# Side-chain replacements in a nanobody directed at F13C5.5

The target is the uncharacterized protein F13C5.5 from *Caenorhabditis elegans*.

Target sequence: EICPMDKHAICNTGHLSCTCSVSQEDEAPVPEISCNALIARDLETGNFPVVSVEFDLNNSAEALEEFPEDAFRDKISSSLRVDEEDVIVLRTSCVGTDDTLTIQFVILKKDTNSSALPFAIEDLIDAESIATRMKAMGHLSQIANLDVDTIEYTEELVDLEFEPSNLE

Starting nanobody, numbered sequentially along the chain: QVQLQESGGGLVQPGGSLRLSCAASGFTFSAYWMSWVRQAPGKGLEVVSDISDNGGATDYADSVKGRFTISRDNAKNTLYLQMNSLKPEDTAVYYCAKYGYDSSSQFDSRGPGTQVTVSS

In silico complex, binder last:
Amino acid sequence: EICPMDKHAICNTGHLSCTCSVSQEDEAPVPEISCNALIARDLETGNFPVVSVEFDLNNSAEALEEFPEDAFRDKISSSLRVDEEDVIVLRTSCVGTDDTLTIQFVILKKDTNSSALPFAIEDLIDAESIATRMKAMGHLSQIANLDVDTIEYTEELVDLEFEPSNLE
Amino acid sequence: QVQLQESGGGLVQPGGSLRLSCAASGFTFSAYWMSWVRQAPGKGLEVVSDISDNGGATDYADSVKGRFTISRDNAKNTLYLQMNSLKPEDTAVYYCAKYGYDSSSQFDSRGPGTQVTVSS
């Protein structure tokens, strides 16, 4: 086995964790695949409920370098019979201590002309209704080859900084 | 307001064919997935077929696959169901339904229905 140069170890591909054999002079690098490798994308939003899907990364056999958003949106849209363009992923976040990936999204109503952030609540499909339908479907135990742990809606305000500046 | 009106039902012999139509108004028809749903006597609702907003994707209940064909004409705001090789178990009230998202129900609107009776 060959380790990366910075740790003198090489990670096995296709796993969320890496192990290797190293010489006695070098310690095995343990580049644990953390939630921080999945950089959160925050979109500026208004204050409205969103749908939250939590994934348990401990059950994944694949290393995640970034969230497969297109596969997620495709599965959601086909399952709920909505257009993929109306499924808006607002936040991807990961709780590093639990290796829990959380995806928060909304779905725009078809007869709105609102595409500008922040979204008005009346332009969004009710998040509780979406979460309820997703739970009832039974075939959403896995999305984009990730094991779904929970599906719920949150009433927490989603307030995203528009710019990553020191003022926010 | 959403209005859906089915037509084309009737009495037909086993093995026969019928074509159902649904006239839609009060919403942007071309923006929504649509469905045919049926209710047999004493039974619950069964989704028979779905069709995407542009008609490019369709789905069917196993019980009707190969016999029924869903289609739509967005220029005429009309949904269709061609039913071939009809069987007595296809006897039901057939409803045109619009997918919606304002409640936990997958459909927010349906018409009054049209009766299909398959009997010798």

All structures and binding outcomes here are computed, and none is measured.

## Step 1: A57D

The predicted effect of A57D, in the binder's CDR2 loop, is essentially no change. Neither version has a reliably modelled complex, so there are no contacts to compare. The starting sequence remains the baseline, the best design so far, on which each step builds.

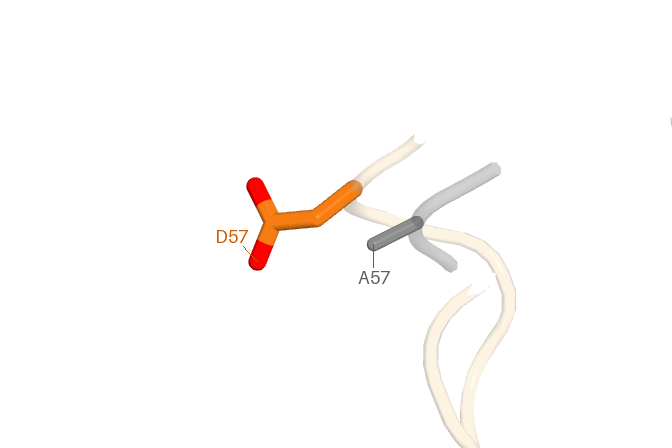
A57D is shown with the old side chain gray and the new one orange; target residues, blue in close-ups, are too distant to appear. Here and below, any dashes link polar atoms that lie close in one sampled model; some don't hold up in repeat predictions, and the text doesn't count them.

## Step 2: G100M

The G100M variant, altered in CDR3, is predicted to perform worse than the baseline. Methionine adds bulk and restricts the backbone more than glycine does, but without a dependable model of either complex the cause is unknown. Gly100 stays.

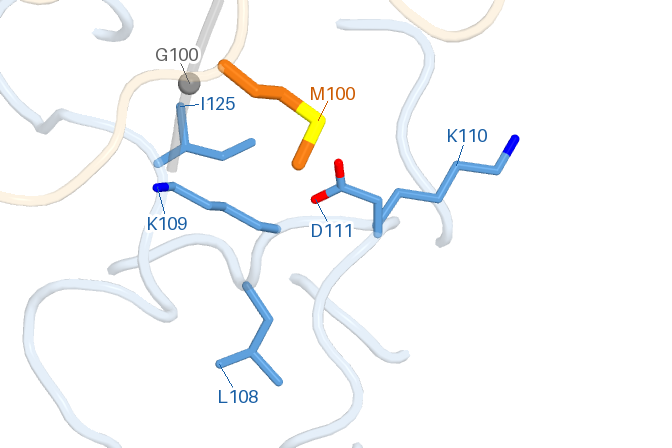
G100M is shown with target Leu108, Lys109, Lys110, Asp111 and Ile125, the old binder superimposed on the new pose.

## Step 3: A57I

Compared with the baseline, the binder carrying A57I shows about the same predicted affinity. A larger hydrophobic side chain leaves the binder's placement uncertain, and the replacement is dropped.

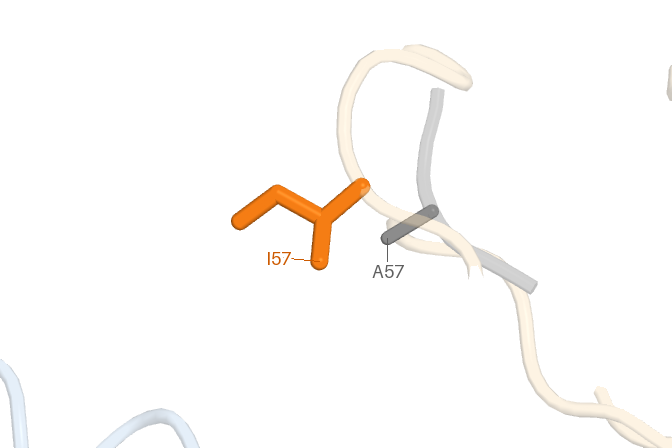
A57I is shown with no target residue near enough to draw.

## Step 4: A57K

Engineered into the baseline, A57K is predicted to tighten binding. The complex is now modelled with confidence, and Lys57 forms a salt bridge with Asp74 in a target helix. Alanine, aspartate and isoleucine cannot supply this positive charge, which probably explains the gain. A57K joins the baseline.

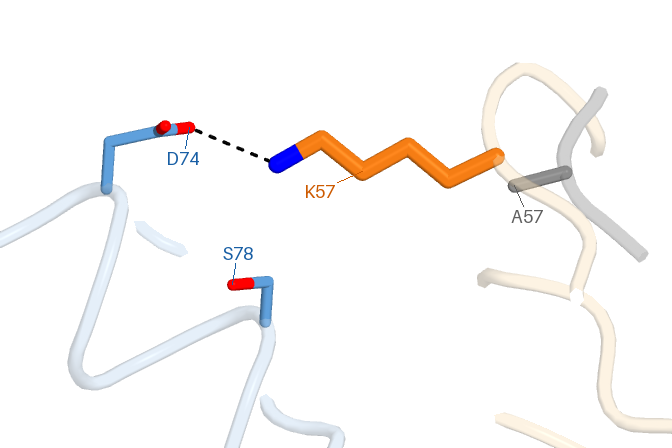
A57K is shown with target Asp74 and Ser78.

## Step 5: F27K+D53F

In terms of predicted binding, F27K+D53F is neither a gain nor a loss. In CDR1, Phe27 only grazes target Asp111, whereas Lys27 forms a salt bridge with it. In CDR2, Phe53 rests against target Asp83, removing the like-charge pairing made by Asp53.

Elsewhere, binder Asp102 gains contact with target Lys109, but binder Tyr32 loses its packing against Lys110 and its hydrogen bond to Asp111. These changes may cancel out. Neither replacement is kept.

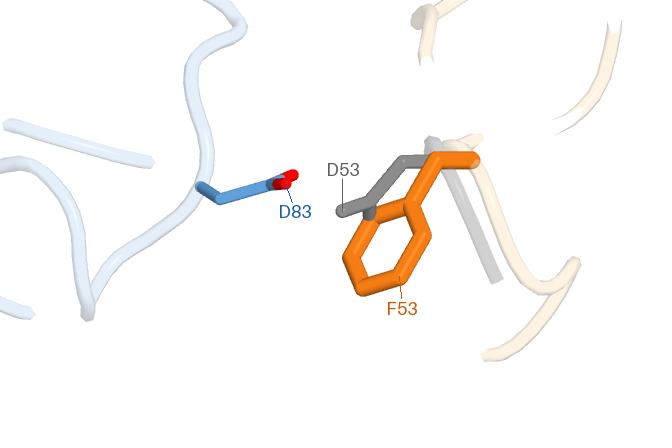
D53F is shown with target Asp83.

## Step 6: K57N

In the prediction, K57N looks like a large step backward. Asparagine, shorter and neutral, cannot reproduce the salt bridge to target Asp74, and the binder no longer docks convincingly. Polarity alone appears insufficient, so Lys57 stays.

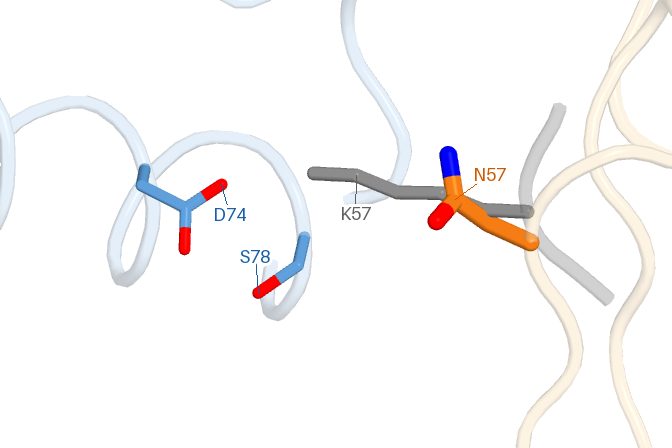
K57N is shown with target Asp74 and Ser78.

## Step 7: W33S

The computed result for W33S, in CDR1, is a large loss. Trp33 lies against target Ser78, Arg81 and Val82, where a helix runs into a loop. With serine, no reliable complex emerges, probably because so small a side chain cannot cover the same surface. Trp33 is retained.

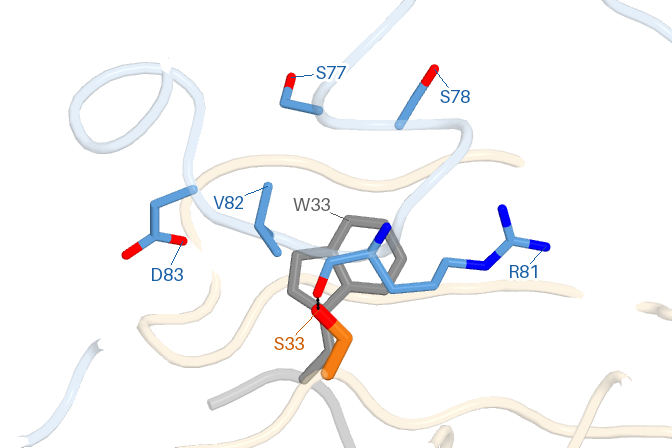
W33S is shown with target Ser77, Ser78, Arg81, Val82 and Asp83.

## Step 8: D53S+S105Y

The D53S+S105Y variant is predicted to outperform the baseline. Ser53 hydrogen-bonds to target Asp83, where Asp53 placed one negative charge beside another. In CDR3, Ser105 has no consistent partner, while Tyr105 just brushes target Arg133. Binder Tyr101 also gains packing against target Lys110.

Relief of repulsion is a plausible explanation, although neither replacement is tested alone. Both enter the baseline.

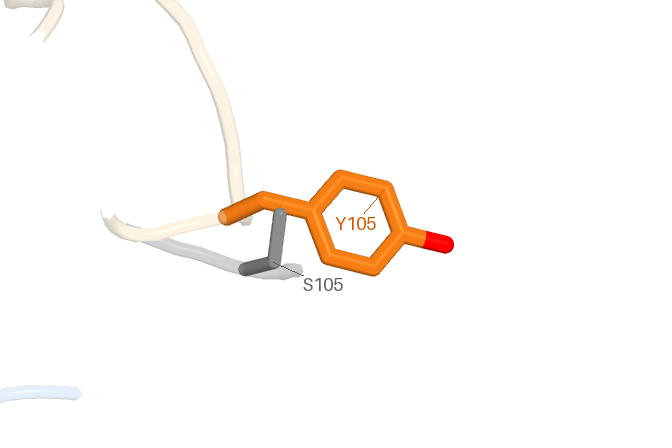
S105Y is shown with no target residue within drawing distance.

## Step 9: W33K+S104I

Compared with the baseline, the binder carrying W33K+S104I shows a large loss of predicted affinity. Beforehand, Trp33 covers target Ser78, Arg81 and Val82 and hydrogen-bonds to the Val82 backbone, while Ser104 in CDR3 scarcely reaches target Arg133. Afterward, the binder cannot be placed reliably.

Step 7 makes removal of the tryptophan the likelier cause, though Ile104 may contribute. The baseline stands.

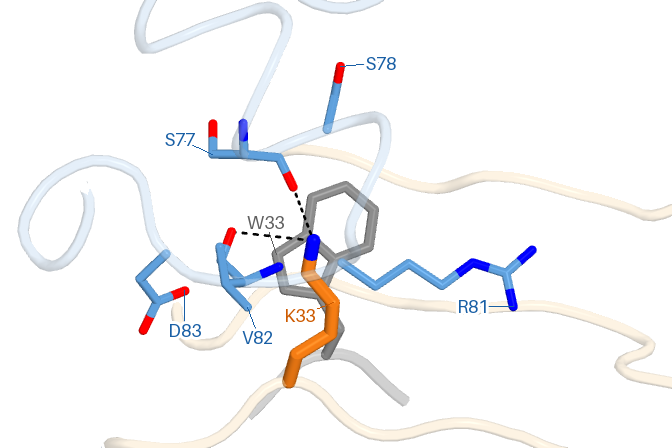
W33K is shown with target Ser77, Ser78, Arg81, Val82 and Asp83.

## Step 10: Y101V+S104E

Introduced into the baseline's CDR3, Y101V+S104E is expected to loosen binding. Val101 preserves packing against target Val82 and Ile125, but lacks the tyrosine's contact with Lys110 and its hydrogen bonds to Asp86 and the Asp83 backbone. Glu104 finds no stable partner, even though Ser104 lightly touched the positively charged target Arg133.

Binder Trp33 also loses contact with target Ser78. New hydrogen bonds, from binder Thr28 to target Asp111 and from the binder's Gly100 backbone to Arg133, apparently do not compensate. The pair is discarded.

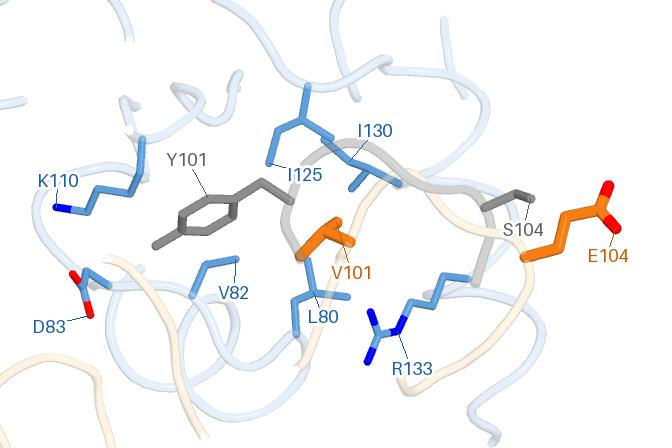
Y101V+S104E is shown with target Leu80, Val82, Asp83, Lys110, Ile125, Ile130 and Arg133.

## Step 11: A31W+S104L

In terms of modelled binding, A31W+S104L is a large improvement over the baseline. In CDR1, Ala31 contacts only target Lys110, whereas Trp31 spans Lys110 and Asp111. Leu104 replaces serine's glancing contact with packing against target Leu80, Ile125, Ser129, Ile130 and Arg133, and its backbone hydrogen-bonds to Arg133. Nearby, binder Tyr105 gains packing against Leu80, and binder Gln106 against Arg133.

Leucine plausibly suits this largely hydrophobic patch, while tryptophan covers more of the target loop. Their separate contributions are unresolved, and both are carried forward.

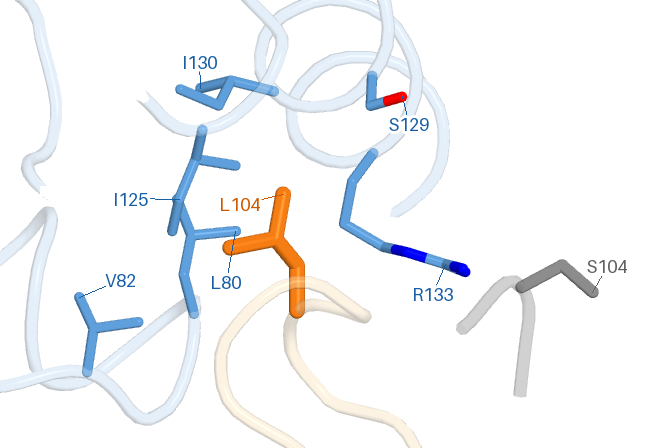
S104L is shown with target Leu80, Val82, Ile125, Ser129, Ile130 and Arg133, the old binder superimposed on the new pose.

## Step 12: W31A+Y99L

As modelled, W31A+Y99L looks like a major setback. Ala31 still meets target Lys110 but no longer reaches Asp111. In CDR3, Leu99 lies against target Arg81, as Tyr99 does.

Other contacts shift. Binder Tyr105 loses its packing and backbone hydrogen bond with target Leu80, and the hydrogen bond from binder Trp33 moves from the backbone of Val82 to that of Arg81. Binder Lys57 and Tyr101 gain contacts with target Ser77 and Asp83, respectively. One or both of the removed rings may therefore help seat the surrounding interface. Both are retained in the baseline.

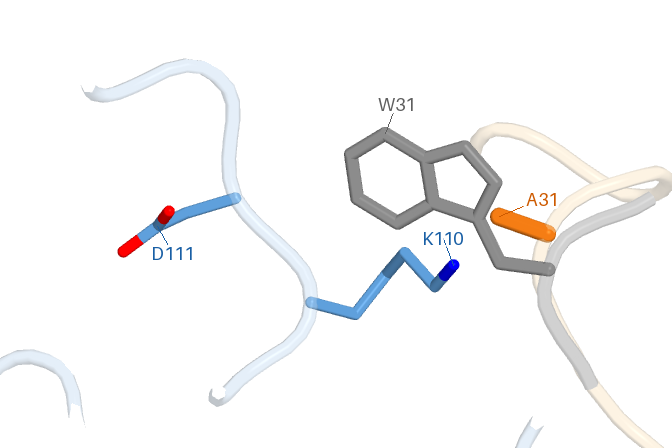
W31A is shown with target Lys110 and Asp111.

## Step 13: W31D+S53K

The binding prediction for W31D+S53K is a slight loss. Asp31 gives up contact with target Asp111 but adds a salt bridge to Lys110, and Lys53 exchanges serine's hydrogen bond to target Asp83 for a salt bridge.

Binder Tyr32, Lys57 and Tyr101 gain some packing, but Trp33 loses its hold on target Val82, and Tyr101 parts from target Ile125. The new charge pairs seem not quite to repay the lost contacts, and the baseline is unchanged.

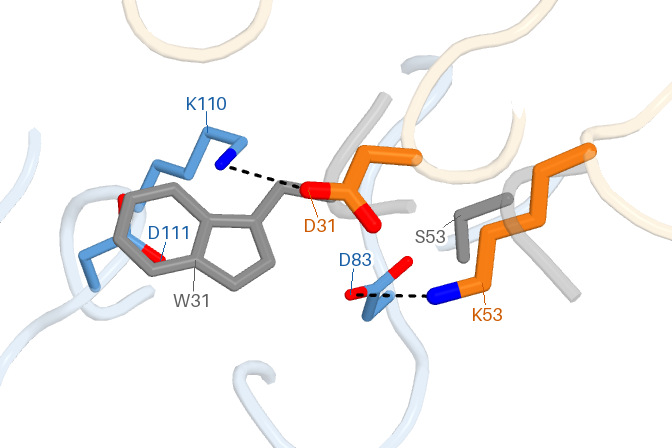
W31D+S53K is shown with target Asp83, Lys110 and Asp111.

## Step 14: Y99R+Y105Q

The Y99R+Y105Q variant is computed to perform worse than the baseline. Arg99 still lies against target Arg81 but brings a like charge beside it. Gln105 only skims target Arg133, giving up tyrosine's packing against Leu80, Arg81 and Met137 and the backbone hydrogen bond with Leu80.

Binder Leu104 also loses packing against target Leu80, Ser129 and Arg133, although binder Lys57 adds polar contacts with Asp74, Ser77 and Glu84. Repulsion and lost packing could each contribute. Neither replacement is adopted.

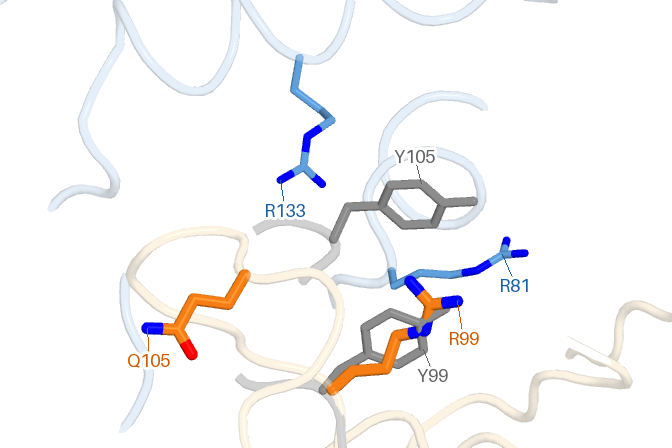
Y99R+Y105Q is shown with target Arg81 and Arg133, the old binder superimposed on the new pose.

## A31W+D53S+A57K+S104L+S105Y

The best design is the baseline from step 11. Its interface is modelled with confidence, and its predicted binding is far better than that of the start.

Final sequence: QVQLQESGGGLVQPGGSLRLSCAASGFTFSWYWMSWVRQAPGKGLEVVSDISSNGGKTDYADSVKGRFTISRDNAKNTLYLQMNSLKPEDTAVYYCAKYGYDSLYQFDSRGPGTQVTVSS

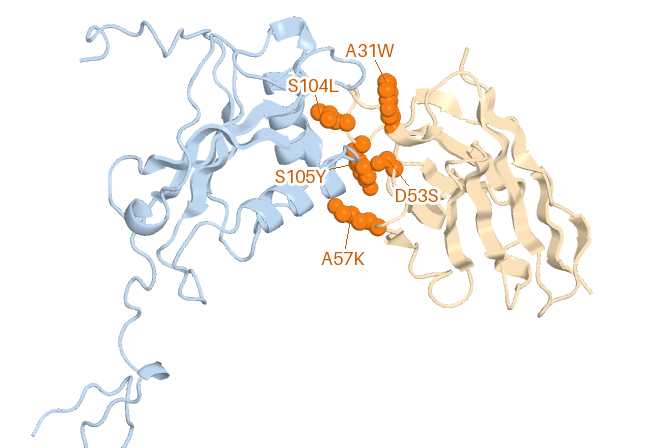
The whole complex is shown with the target pale blue, the binder pale orange and side chains that differ from the start as orange spheres.

## What the predictions favor

The clearest preferences, supported by single replacements, are tryptophan at binder position 33, against target Ser78, Arg81 and Val82, and positively charged lysine at 57, opposite Asp74.

Paired replacements suggest leucine at 104 for the target's hydrophobic patch, tryptophan at 31 over Lys110 and Asp111, and neutral serine at 53 beside Asp83. They also favor tyrosines at 99, 101 and 105 for broad packing, with Tyr101 adding hydrogen bonds. Binder Asp50 and Asp59 form modelled salt bridges with target Arg81, though neither is varied.

The predictions disfavor shrinking these aromatic side chains or placing methionine at 100 and, more tentatively, setting like charges beside target Arg81 or Asp83. They give no advantage to extra salt bridges that come at the expense of existing packing.